# Side-chain substitutions in a nanobody directed at a DUF4364 family protein

An acidic, mostly helical surface poses a difficult chemical problem for a binder. Its carboxylates are costly to strip of water, and its nonpolar side chains lie scattered among polar ones. The target here, a DUF4364 family protein from a Thermoplasmatales archaeon, presents such a site to a 124-residue nanobody. All structures and binding outcomes described below come from computational prediction, not from measurement.

Target sequence, possibly a single domain: MGVKLINSRRSELEILADILSKSVDGAKKTEILYQVNLSYIQLRNYLSFLIDKGLIEKETDREGKTLYRTSEKGSELLEKLNEVISLLD

Starting nanobody: QVQLVESGGGLVQAGGSLRLSCAASRRTPPPAVMAWFRQAPGKEREFVAKIKIVGGSTTYGDSVKGRFTISRDNAEYLVYLQMDSLKPEDTAVYYCAALLLVRAGGRPDDYDYWGQGTQVTVSS

Co-folded model of the target and the binder:
């Protein structure tokens, strides 16, 4: 599972990177929930933080459903997090 | 947003060599890991090799270790698979795959993007 930390729990930065990576092409909340393996409350909190920092943007698809898309700033953060993770691996 | 295009497949005699290429699109974010998988008729996709784009570390499947080499060029948009000492059991469709996050990537379900595949046929 990517970077192996001191314990088996993912860091908050690893969770942010995972959400960003799964949202690059636009993702529904339920897709992110499943693919990142978070509780609904955790995902809501992480998405709120990411949107507030401009790292993810909300948009509406053709069917009126909300999609979450990694912004340009979010893509830059993901790239830097991958550099950090690579140094720890 | 990442598009992967494989090339270099073909027919080769046992004991021969072949080099596959995979071109990844220049998208933000760029891929963090690129890999090769293969699928023979009637079988599941098998991990062949992967390379981390930052740092260049490589990992190989047991069946190809010592015979295949994964590498990338300095531009970071091309990944190669050099296949030496080819055997008939190497016959398969070879797929390029990419991950946007550095993580373990030994299983097909781990990968975010896939190419269309290129056929490699090794004759006896």
């Amino acid at each position: 599972m990517g970077v192996k930390l001191i314990n088996s729990r993912r860091s908050e930065l690893e969770i942010l990177a995972d959400i960003l990576s799964k949202s690059v092409d636009g993702a529904k909340k339920t897709e992110i929930l499943y693919q990142v393996n978070l509780s609904y409350i955790q995902l809501r909190n992480y998405l709120s933080f990411l949107i507030d920092k401009g790292l993810i943007e909300k948009e509406t698809d053709r069917e009126g459903k909300t999609l979450y898309r990694t912004s340009e700033k979010g893509s830059e953060l993901l790239e830097k997090l991958n550099e950090v993770i690579s140094l720890l691996d | 947003q990442v598009q992967l295009v494989e090339s270099g497949g073909g027919l080769v005699q046992a004991g021969g060599s072949l080099r596959l290429s995979c071109a990844a699109s220049r998208r933000t974010p760029p891929p963090a890991v690129m890999a090769w998988f293969r699928q023979a008729p009637g079988k599941e996709r098998e991990f062949v090799a992967k390379i981390k784009i930052v740092g260049g570390s490589t990992t190989y499947g047991d069946s190809v270790k010592g015979r295949f080499t994964i590498s990338r060029d300095n531009a970071e948009y091309l990944v190669y698979l050099q296949m030496d000492s080819l055997k008939p059991e190497d016959t398969a469709v070879y797929y390029c795959a990419a991950l946007l996050l550095v993580r373990a990537g030994g299983r097909p379900d781990d990968y975010d993007y896939w190419g269309q595949g290129t056929q490699v046929t090794v004759s006896s």

Residues are numbered sequentially along each chain, without an antibody numbering scheme. In the starting model, the binder's CDR1 lies against target Val24, Ser75, Leu78, Glu79 and Asn82, and CDR2 reaches target Ser86 and Asp89. CDR3 spans the target's Ala17 to Asp25 stretch and its Asn82 and Ile85. Each candidate is made from the best design so far and compared with it.

## 1. L100K

Leu100 in the binder's CDR3 rests against target Val24, and its backbone hydrogen-bonds to target Asn82. Replacing it with lysine is predicted to be severely damaging. The complex can no longer be modelled reliably, so new contacts cannot be assigned. A charged side chain probably suits the nonpolar surface of Val24 poorly.

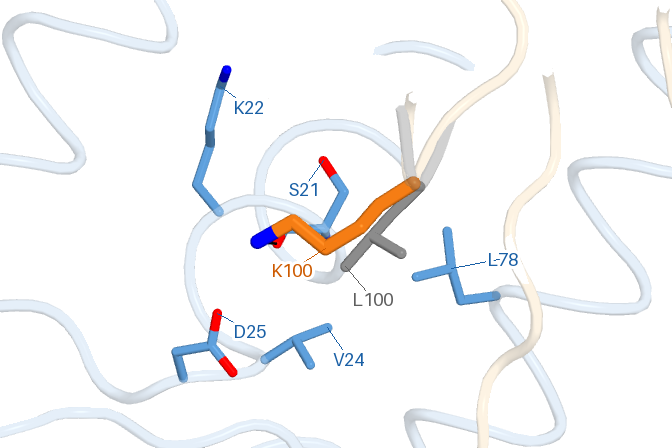
L100K near target Ser21, Val24 and Leu78, with the old side chain gray, the new one orange and target residues blue. In every panel, a dashed line is a polar contact in that particular model; the description keeps to bonds found in a majority of the models.

## 2. T28N and L101N

Binder Thr28 in CDR1 only grazes target Glu72 and Ser75, while Leu101 in CDR3 contacts target Ala17 and Asp18. With asparagine at both positions, predicted affinity is essentially unchanged, and the starting design is retained. Asn28 remains peripheral. Asn101 hydrogen-bonds to target Asp18 and touches Ser21, which may compensate for the lost leucine packing.

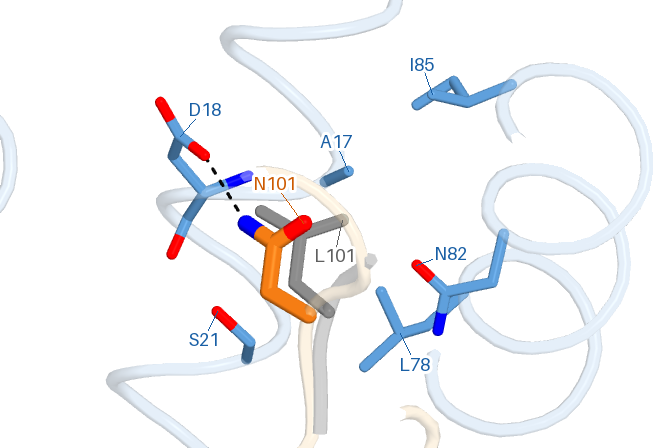
L101N beside target Ala17, Asp18 and Ser21.

## 3. P29S and P30G

In the binder's CDR1, Pro29 sits against target Val24, Ser75 and Leu78, and Pro30 against target Glu79. Predicted binding is weaker with this pair of substitutions, and it is dropped. Ser29 hydrogen-bonds to target Ser75 but gives up the nonpolar contacts, and Gly30 hardly reaches Glu79. Lost packing or a looser loop could be responsible.

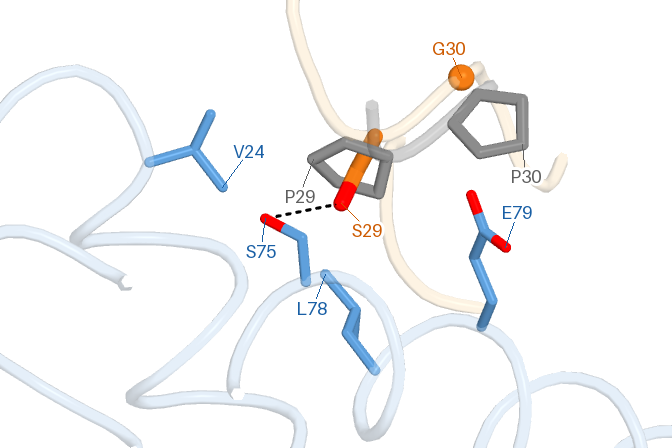
P29S and P30G with target Val24, Ser75, Leu78 and Glu79.

## 4. T28K and Y113K

Lysines replace the binder's peripheral Thr28 and its CDR3 Tyr113, which lies against target Asp25 and hydrogen-bonds to it. The pair is predicted to be tolerated, without benefit, and is not kept. Lys28 forms a salt bridge with target Glu79, and Lys113 with Asp25. These ion pairs may do little more than repay the cost of displacing water and losing the tyrosine's contacts.

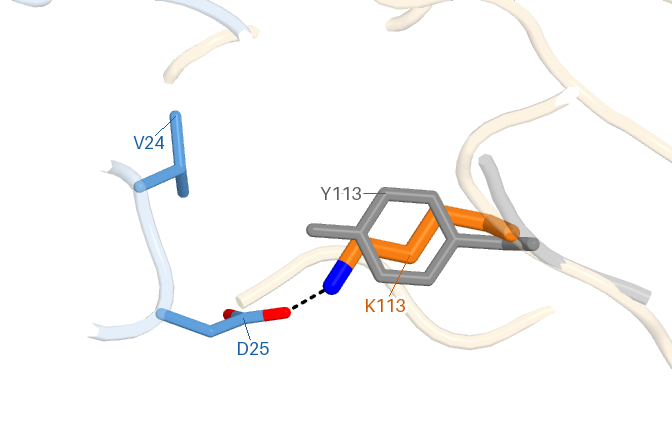
Y113K next to target Val24 and Asp25.

## 5. P30G

This candidate changes only binder Pro30, whose ring contacts target Glu79. The modelled interface is about as good as before, so the starting design stays. The Gly30 backbone hydrogen-bonds to Glu79, and binder Pro29 now touches that residue too. Because glycine alone is tolerated, the loss in candidate 3 probably stems from P29S or from removing both prolines together.

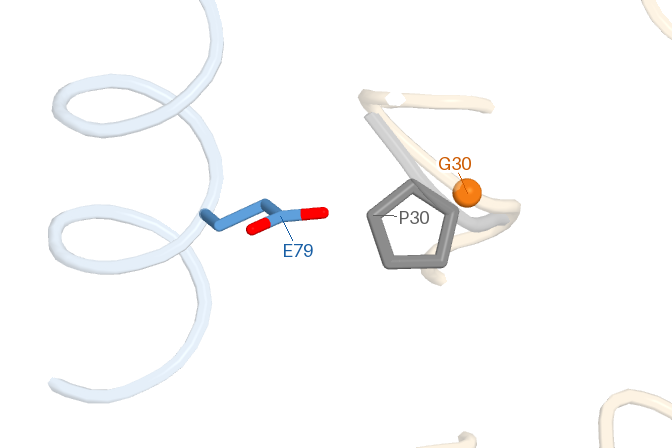
P30G opposite target Glu79.

## 6. V54P

Val54 in the binder's CDR2 contacts target Ser86. With proline in its place, predicted affinity increases, and this candidate becomes the best design so far. Pro54 keeps the Ser86 contact and extends to target Asn82 and Glu83. The compact ring appears to fit the helix surface more fully, and it may also restrain the loop.

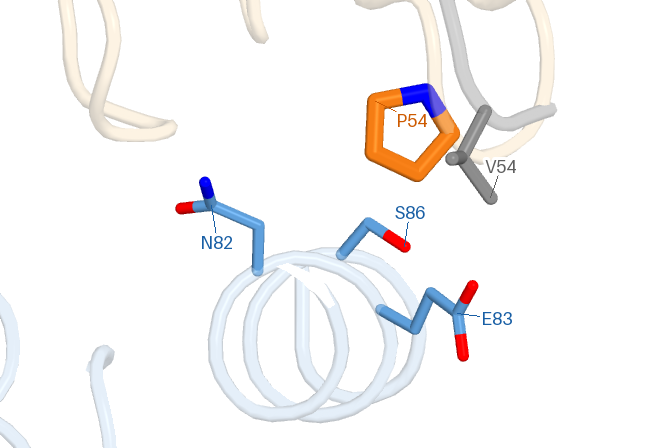
V54P with target Asn82, Glu83 and Ser86.

## 7. A32H and L101Q

Binder Ala32 in CDR1 abuts target Asn82, and binder Leu101 covers target Ala17 and Asp18. The histidine and glutamine variant is a far poorer predicted binder and is discarded. Its placement on the target is too uncertain to yield contacts. Histidine may crowd Asn82, but the effects of the two substitutions cannot be separated.

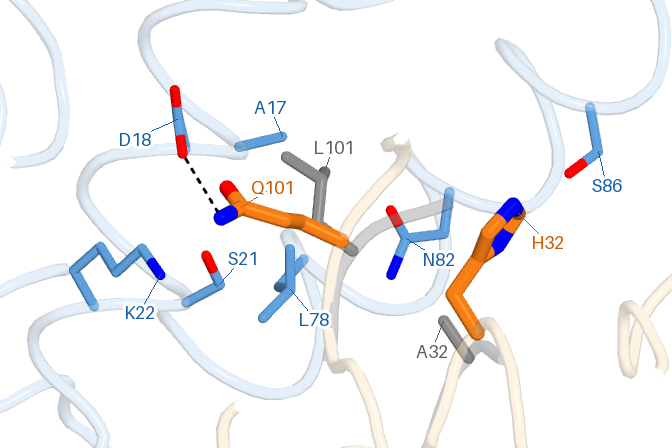
L101Q and A32H near target Ala17, Asp18 and Asn82.

## 8. P30N and L101V

Asparagine replaces binder Pro30, next to target Glu79, and valine replaces binder Leu101, next to target Ala17 and Asp18. Predicted binding holds roughly level, and neither is carried forward. Like glycine, Asn30 hydrogen-bonds to Glu79 through its backbone, offering an NH that proline lacks. The shorter Val101 retains only the Ala17 contact, so a small gain and a small loss may cancel.

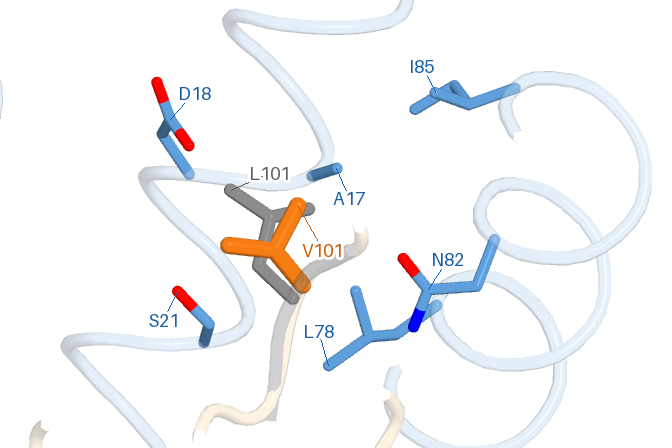
L101V with target Ala17, Asp18 and Ser21.

## 9. A32T

Binder Ala32, in contact with target Asn82, is changed alone to threonine. The modelled interface deteriorates sharply, and alanine stays. Thr32 adds a hydrogen bond to Asn82, but binder Pro54 loses contact with target Asn82 and Ser86. The branched side chain seems to push CDR2 away, suggesting a lack of room that could also explain candidate 7.

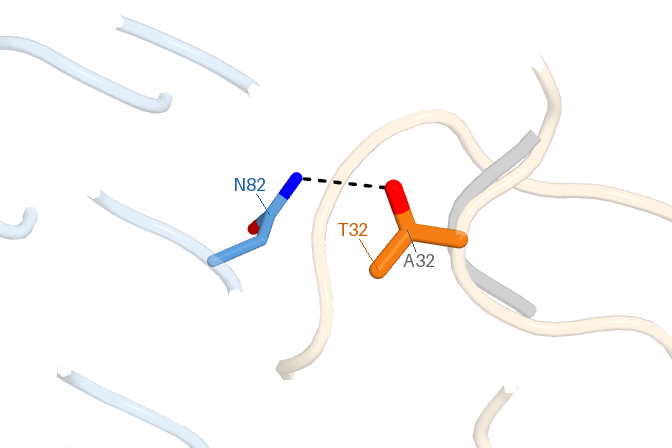
A32T facing target Asn82.

## 10. P29W

Tryptophan replaces binder Pro29, which nestles among target Val24, Ser75 and Leu78. Predicted affinity decreases, and the substitution is set aside. Despite its large surface, Trp29 merely brushes Val24 and loses the other contacts. Since the serine variant also loses this packing, the patch seems to favor proline's particular shape.

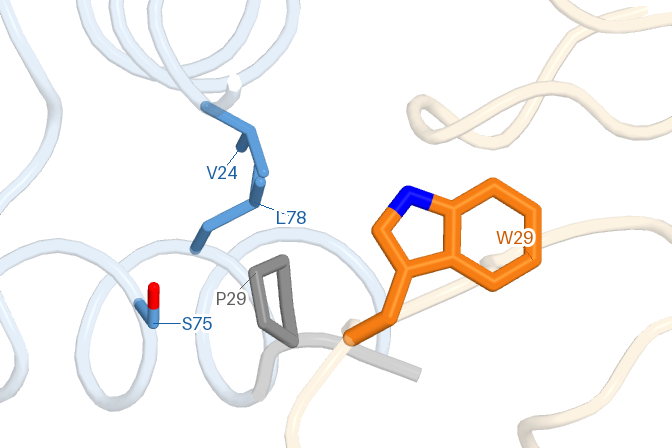
P29W near target Val24, Ser75 and Leu78.

## 11. P54Y and Y113N

Binder Pro54 touches target Asn82, Glu83 and Ser86, and binder Tyr113 engages target Asp25. Changing them to tyrosine and asparagine makes predicted binding much weaker, so both are rejected. Tyr54 loses the Ser86 contact, and Asn113 has no persistent partner. Asparagine may be too short to reach Asp25 as tyrosine and lysine do, although either substitution could account for the decline.

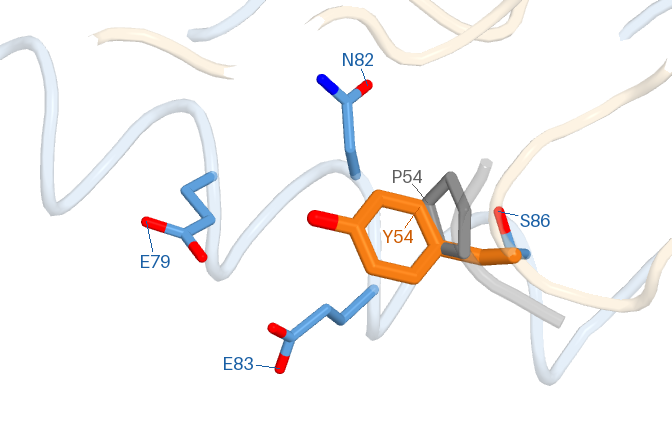
P54Y with target Asn82, Glu83 and Ser86.

## 12. P30G

Binder Pro30, against target Glu79, is again replaced by glycine, now with Pro54 present. The substitution is predicted to be advantageous and enters the best design so far. The Gly30 backbone hydrogen-bonds to Glu79 and binder Pro29 gains contact with it, while binder Tyr113 loses its packing against target Asp25. The gains match those in candidate 5, so the contacts do not explain the different outcome.

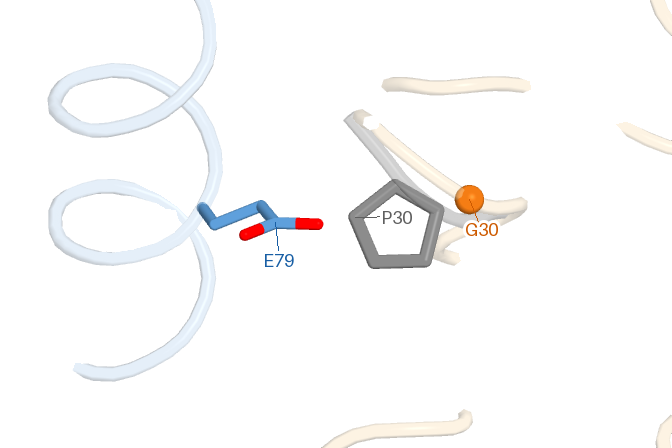
P30G beside target Glu79 in the design carrying Pro54.

## 13. L101D

Aspartate replaces binder Leu101, which lies over target Ala17 and Asp18. Predicted affinity decreases steeply, and leucine is retained. Asp101 touches target Ser21 but places its carboxylate close to that of Asp18. Charge repulsion is the likely cause, since the similarly sized, neutral asparagine is tolerated in candidate 2.

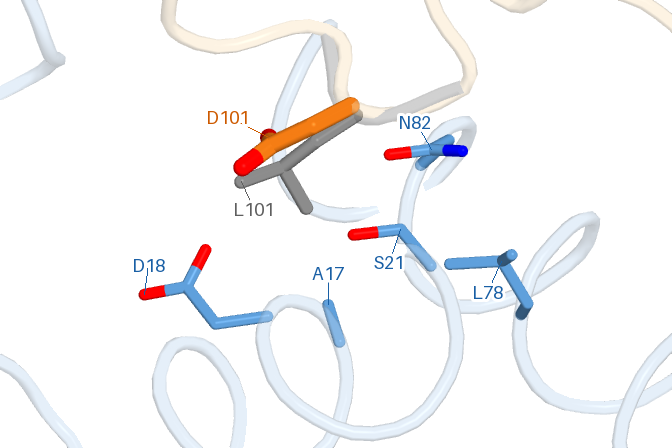
L101D near target Ala17, Asp18 and Ser21.

## 14. L101E

The same leucine, over target Ala17 and Asp18, now becomes glutamate. The result is a poorer predicted binder, though by less than with aspartate, and it is not adopted. Glu101 lies against target Asp18 and Ser21, hydrogen-bonding to Ser21 and to the Asp18 backbone. These bonds may partly offset the continuing repulsion from the Asp18 side chain.

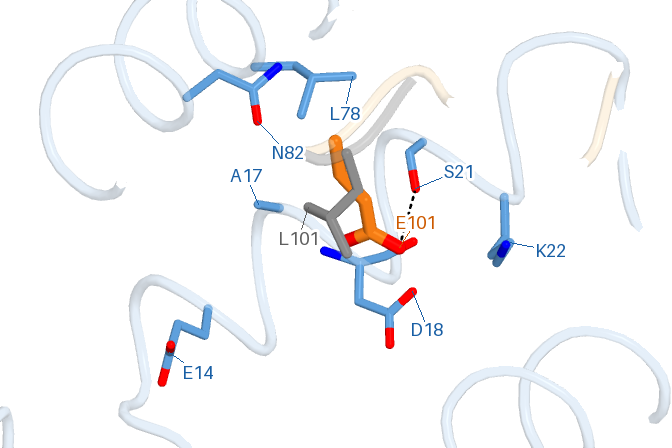
L101E among target Glu14, Asp18 and Ser21.

## 15. L101F and R103K

This candidate alters two binder CDR3 residues. Leu101 contacts target Ala17 and Asp18. Arg103, initially paired with Asp18, by this stage forms a salt bridge with target Glu14 and rests on target Ile85. Predicted binding is stronger, and the pair joins the best design so far. Phe101 keeps the leucine's contacts and reaches Glu14. Lys103 preserves the salt bridge and the Ile85 contact while also lying against Glu14. Broader coverage of the helix is a plausible reason, but this comparison credits neither substitution alone.

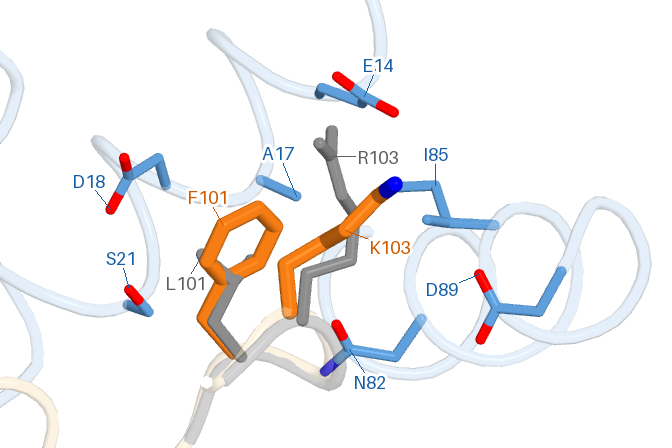
L101F and R103K with target Glu14, Ala17, Asp18 and Ile85.

## 16. P31N

Pro31 in the binder's CDR1 makes no lasting contact with the target. Its replacement by asparagine is predicted to be highly damaging and is not kept. Asn31 also stays clear of the target, but binder Pro29 loses its contacts with target Val24, Leu78 and Glu79. New contacts from binder Pro54 and Tyr113 apparently do not compensate. Pro31 probably holds CDR1 in the shape that positions Pro29.

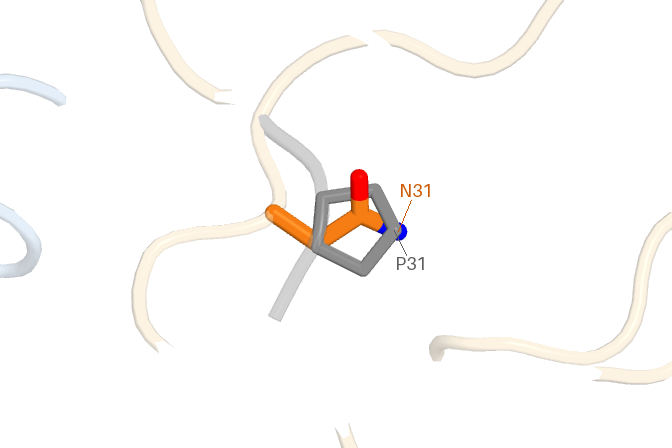
P31N, with no target residue close enough to be drawn.

## 17. V102R

Val102 in the binder's CDR3 sits against target Asn82 and Ile85 and hydrogen-bonds to Asn82 through its backbone. With arginine here, the modelled interface deteriorates greatly, so valine remains. Arg102 keeps those contacts, touches target Ser86 and forms a salt bridge with target Asp89. However, binder Lys52 loses its own bridge to Asp89, binder Pro54 leaves Asn82, and binder Lys103 switches from target Glu14 to Asp18. The long side chain seems to gain its contacts at its neighbors' expense.

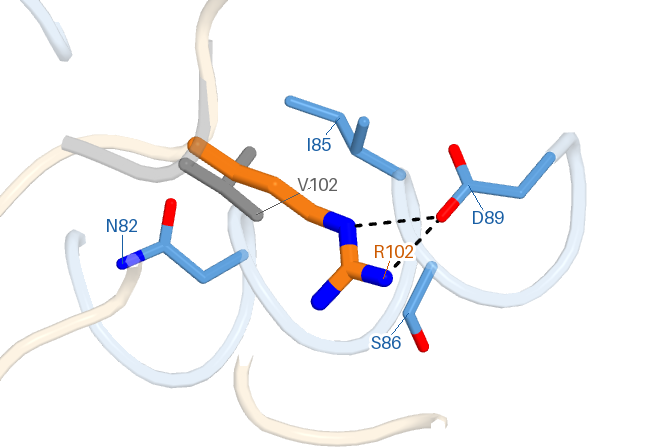
V102R with target Asn82, Ile85, Ser86 and Asp89.

## 18. F101L

Binder Phe101, spanning target Glu14, Ala17 and Asp18, reverts to leucine while Lys103 remains. Predicted affinity decreases, and phenylalanine is retained. Leu101 touches target Met1, Ala17 and Asp18 but not Glu14. Binder Lys103 loses its Glu14 salt bridge and Ile85 contact and approaches the like-charged target Lys22. This comparison isolates a contribution from the aromatic ring, which may both cover the helix and help position Lys103.

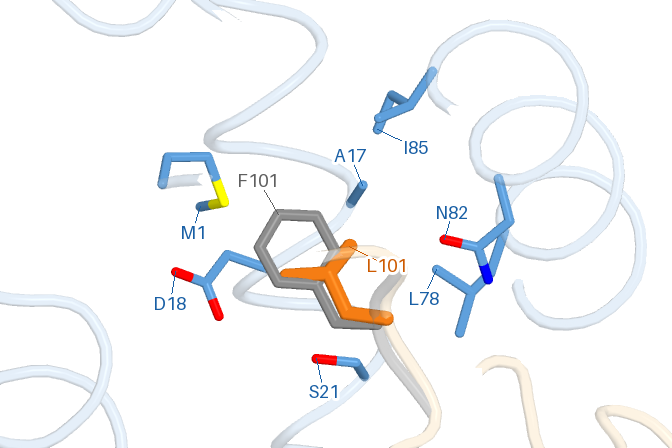
F101L near target Met1, Ala17 and Asp18.

## 19. V102S

Serine replaces binder Val102, which contacts target Asn82 and Ile85. Predicted binding is far weaker, and the substitution is rejected. Ser102 keeps the backbone hydrogen bond to Asn82 but loses the side-chain packing. Binder Phe101 gains contact with target Leu78 and Ile85, binder Lys103 trades target Glu14 and Ile85 for Asp18, and binder Pro54 leaves target Ser86. Together with the arginine result, this suggests that valine's compact, nonpolar shape keeps the surrounding residues in place.

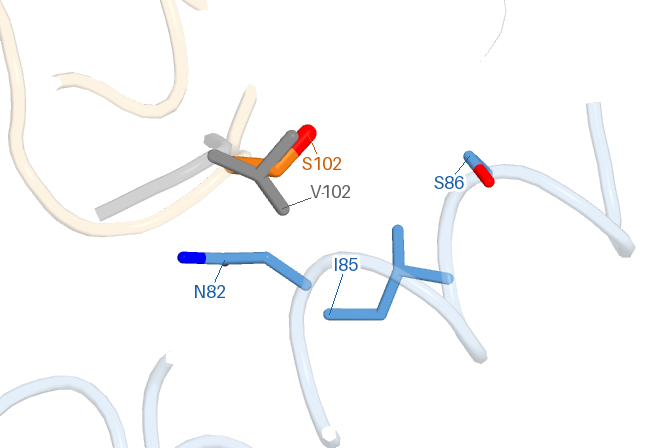
V102S with target Asn82, Ile85 and Ser86.

## The final design

The best design overall is candidate 15, which carries P30G, V54P, L101F and R103K. It is a far better predicted binder than the starting nanobody, and its interface is modelled with confidence.

Final sequence: QVQLVESGGGLVQAGGSLRLSCAASRRTPGPAVMAWFRQAPGKEREFVAKIKIPGGSTTYGDSVKGRFTISRDNAEYLVYLQMDSLKPEDTAVYYCAALLFVKAGGRPDDYDYWGQGTQVTVSS

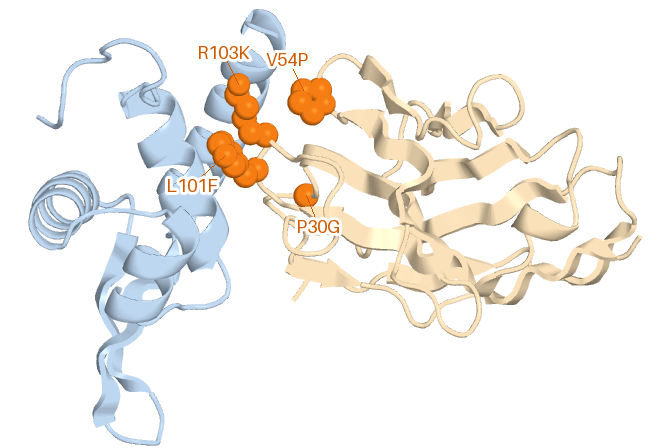
The whole final complex, with the target pale blue, the binder pale orange and the side chains that differ from the start as orange spheres.

## What the target asks of a binder

The predictions favor a close fit of mostly nonpolar side chains around target Asn82, which hydrogen-bonds to the backbone of binder Leu100 and Val102. Leu100 covers target Ser21 and Val24, and Val102 meets target Ile85. Beside Asn82, binder position 32 is best left as a small alanine, while proline at position 54 fits against target Asn82, Glu83 and Ser86. At binder position 101, phenylalanine is preferred over target Glu14, Ala17 and Asp18.

In CDR1, the models favor Pro29 against target Val24, Ser75, Leu78 and Glu79, apparently supported by Pro31. Gly30 offers a backbone hydrogen bond to Glu79, although its predicted benefit appears only with Pro54 present.

Charged and polar groups complete the modelled interface. Binder Lys103 pairs with target Glu14, Lys52 with target Asp89, and Asp112 with target Lys22, while binder Gln1, Arg27 and Tyr113 engage target Asp25. Of these, only positions 103 and 113 are varied, and never alone.

The predictions disfavor acidic residues at binder position 101, lysine at 100, larger side chains at 32, and replacement of Pro29, Pro31 or Val102. On this acidic site, an added salt bridge or hydrogen bond is not expected to help if it disturbs the packing around it.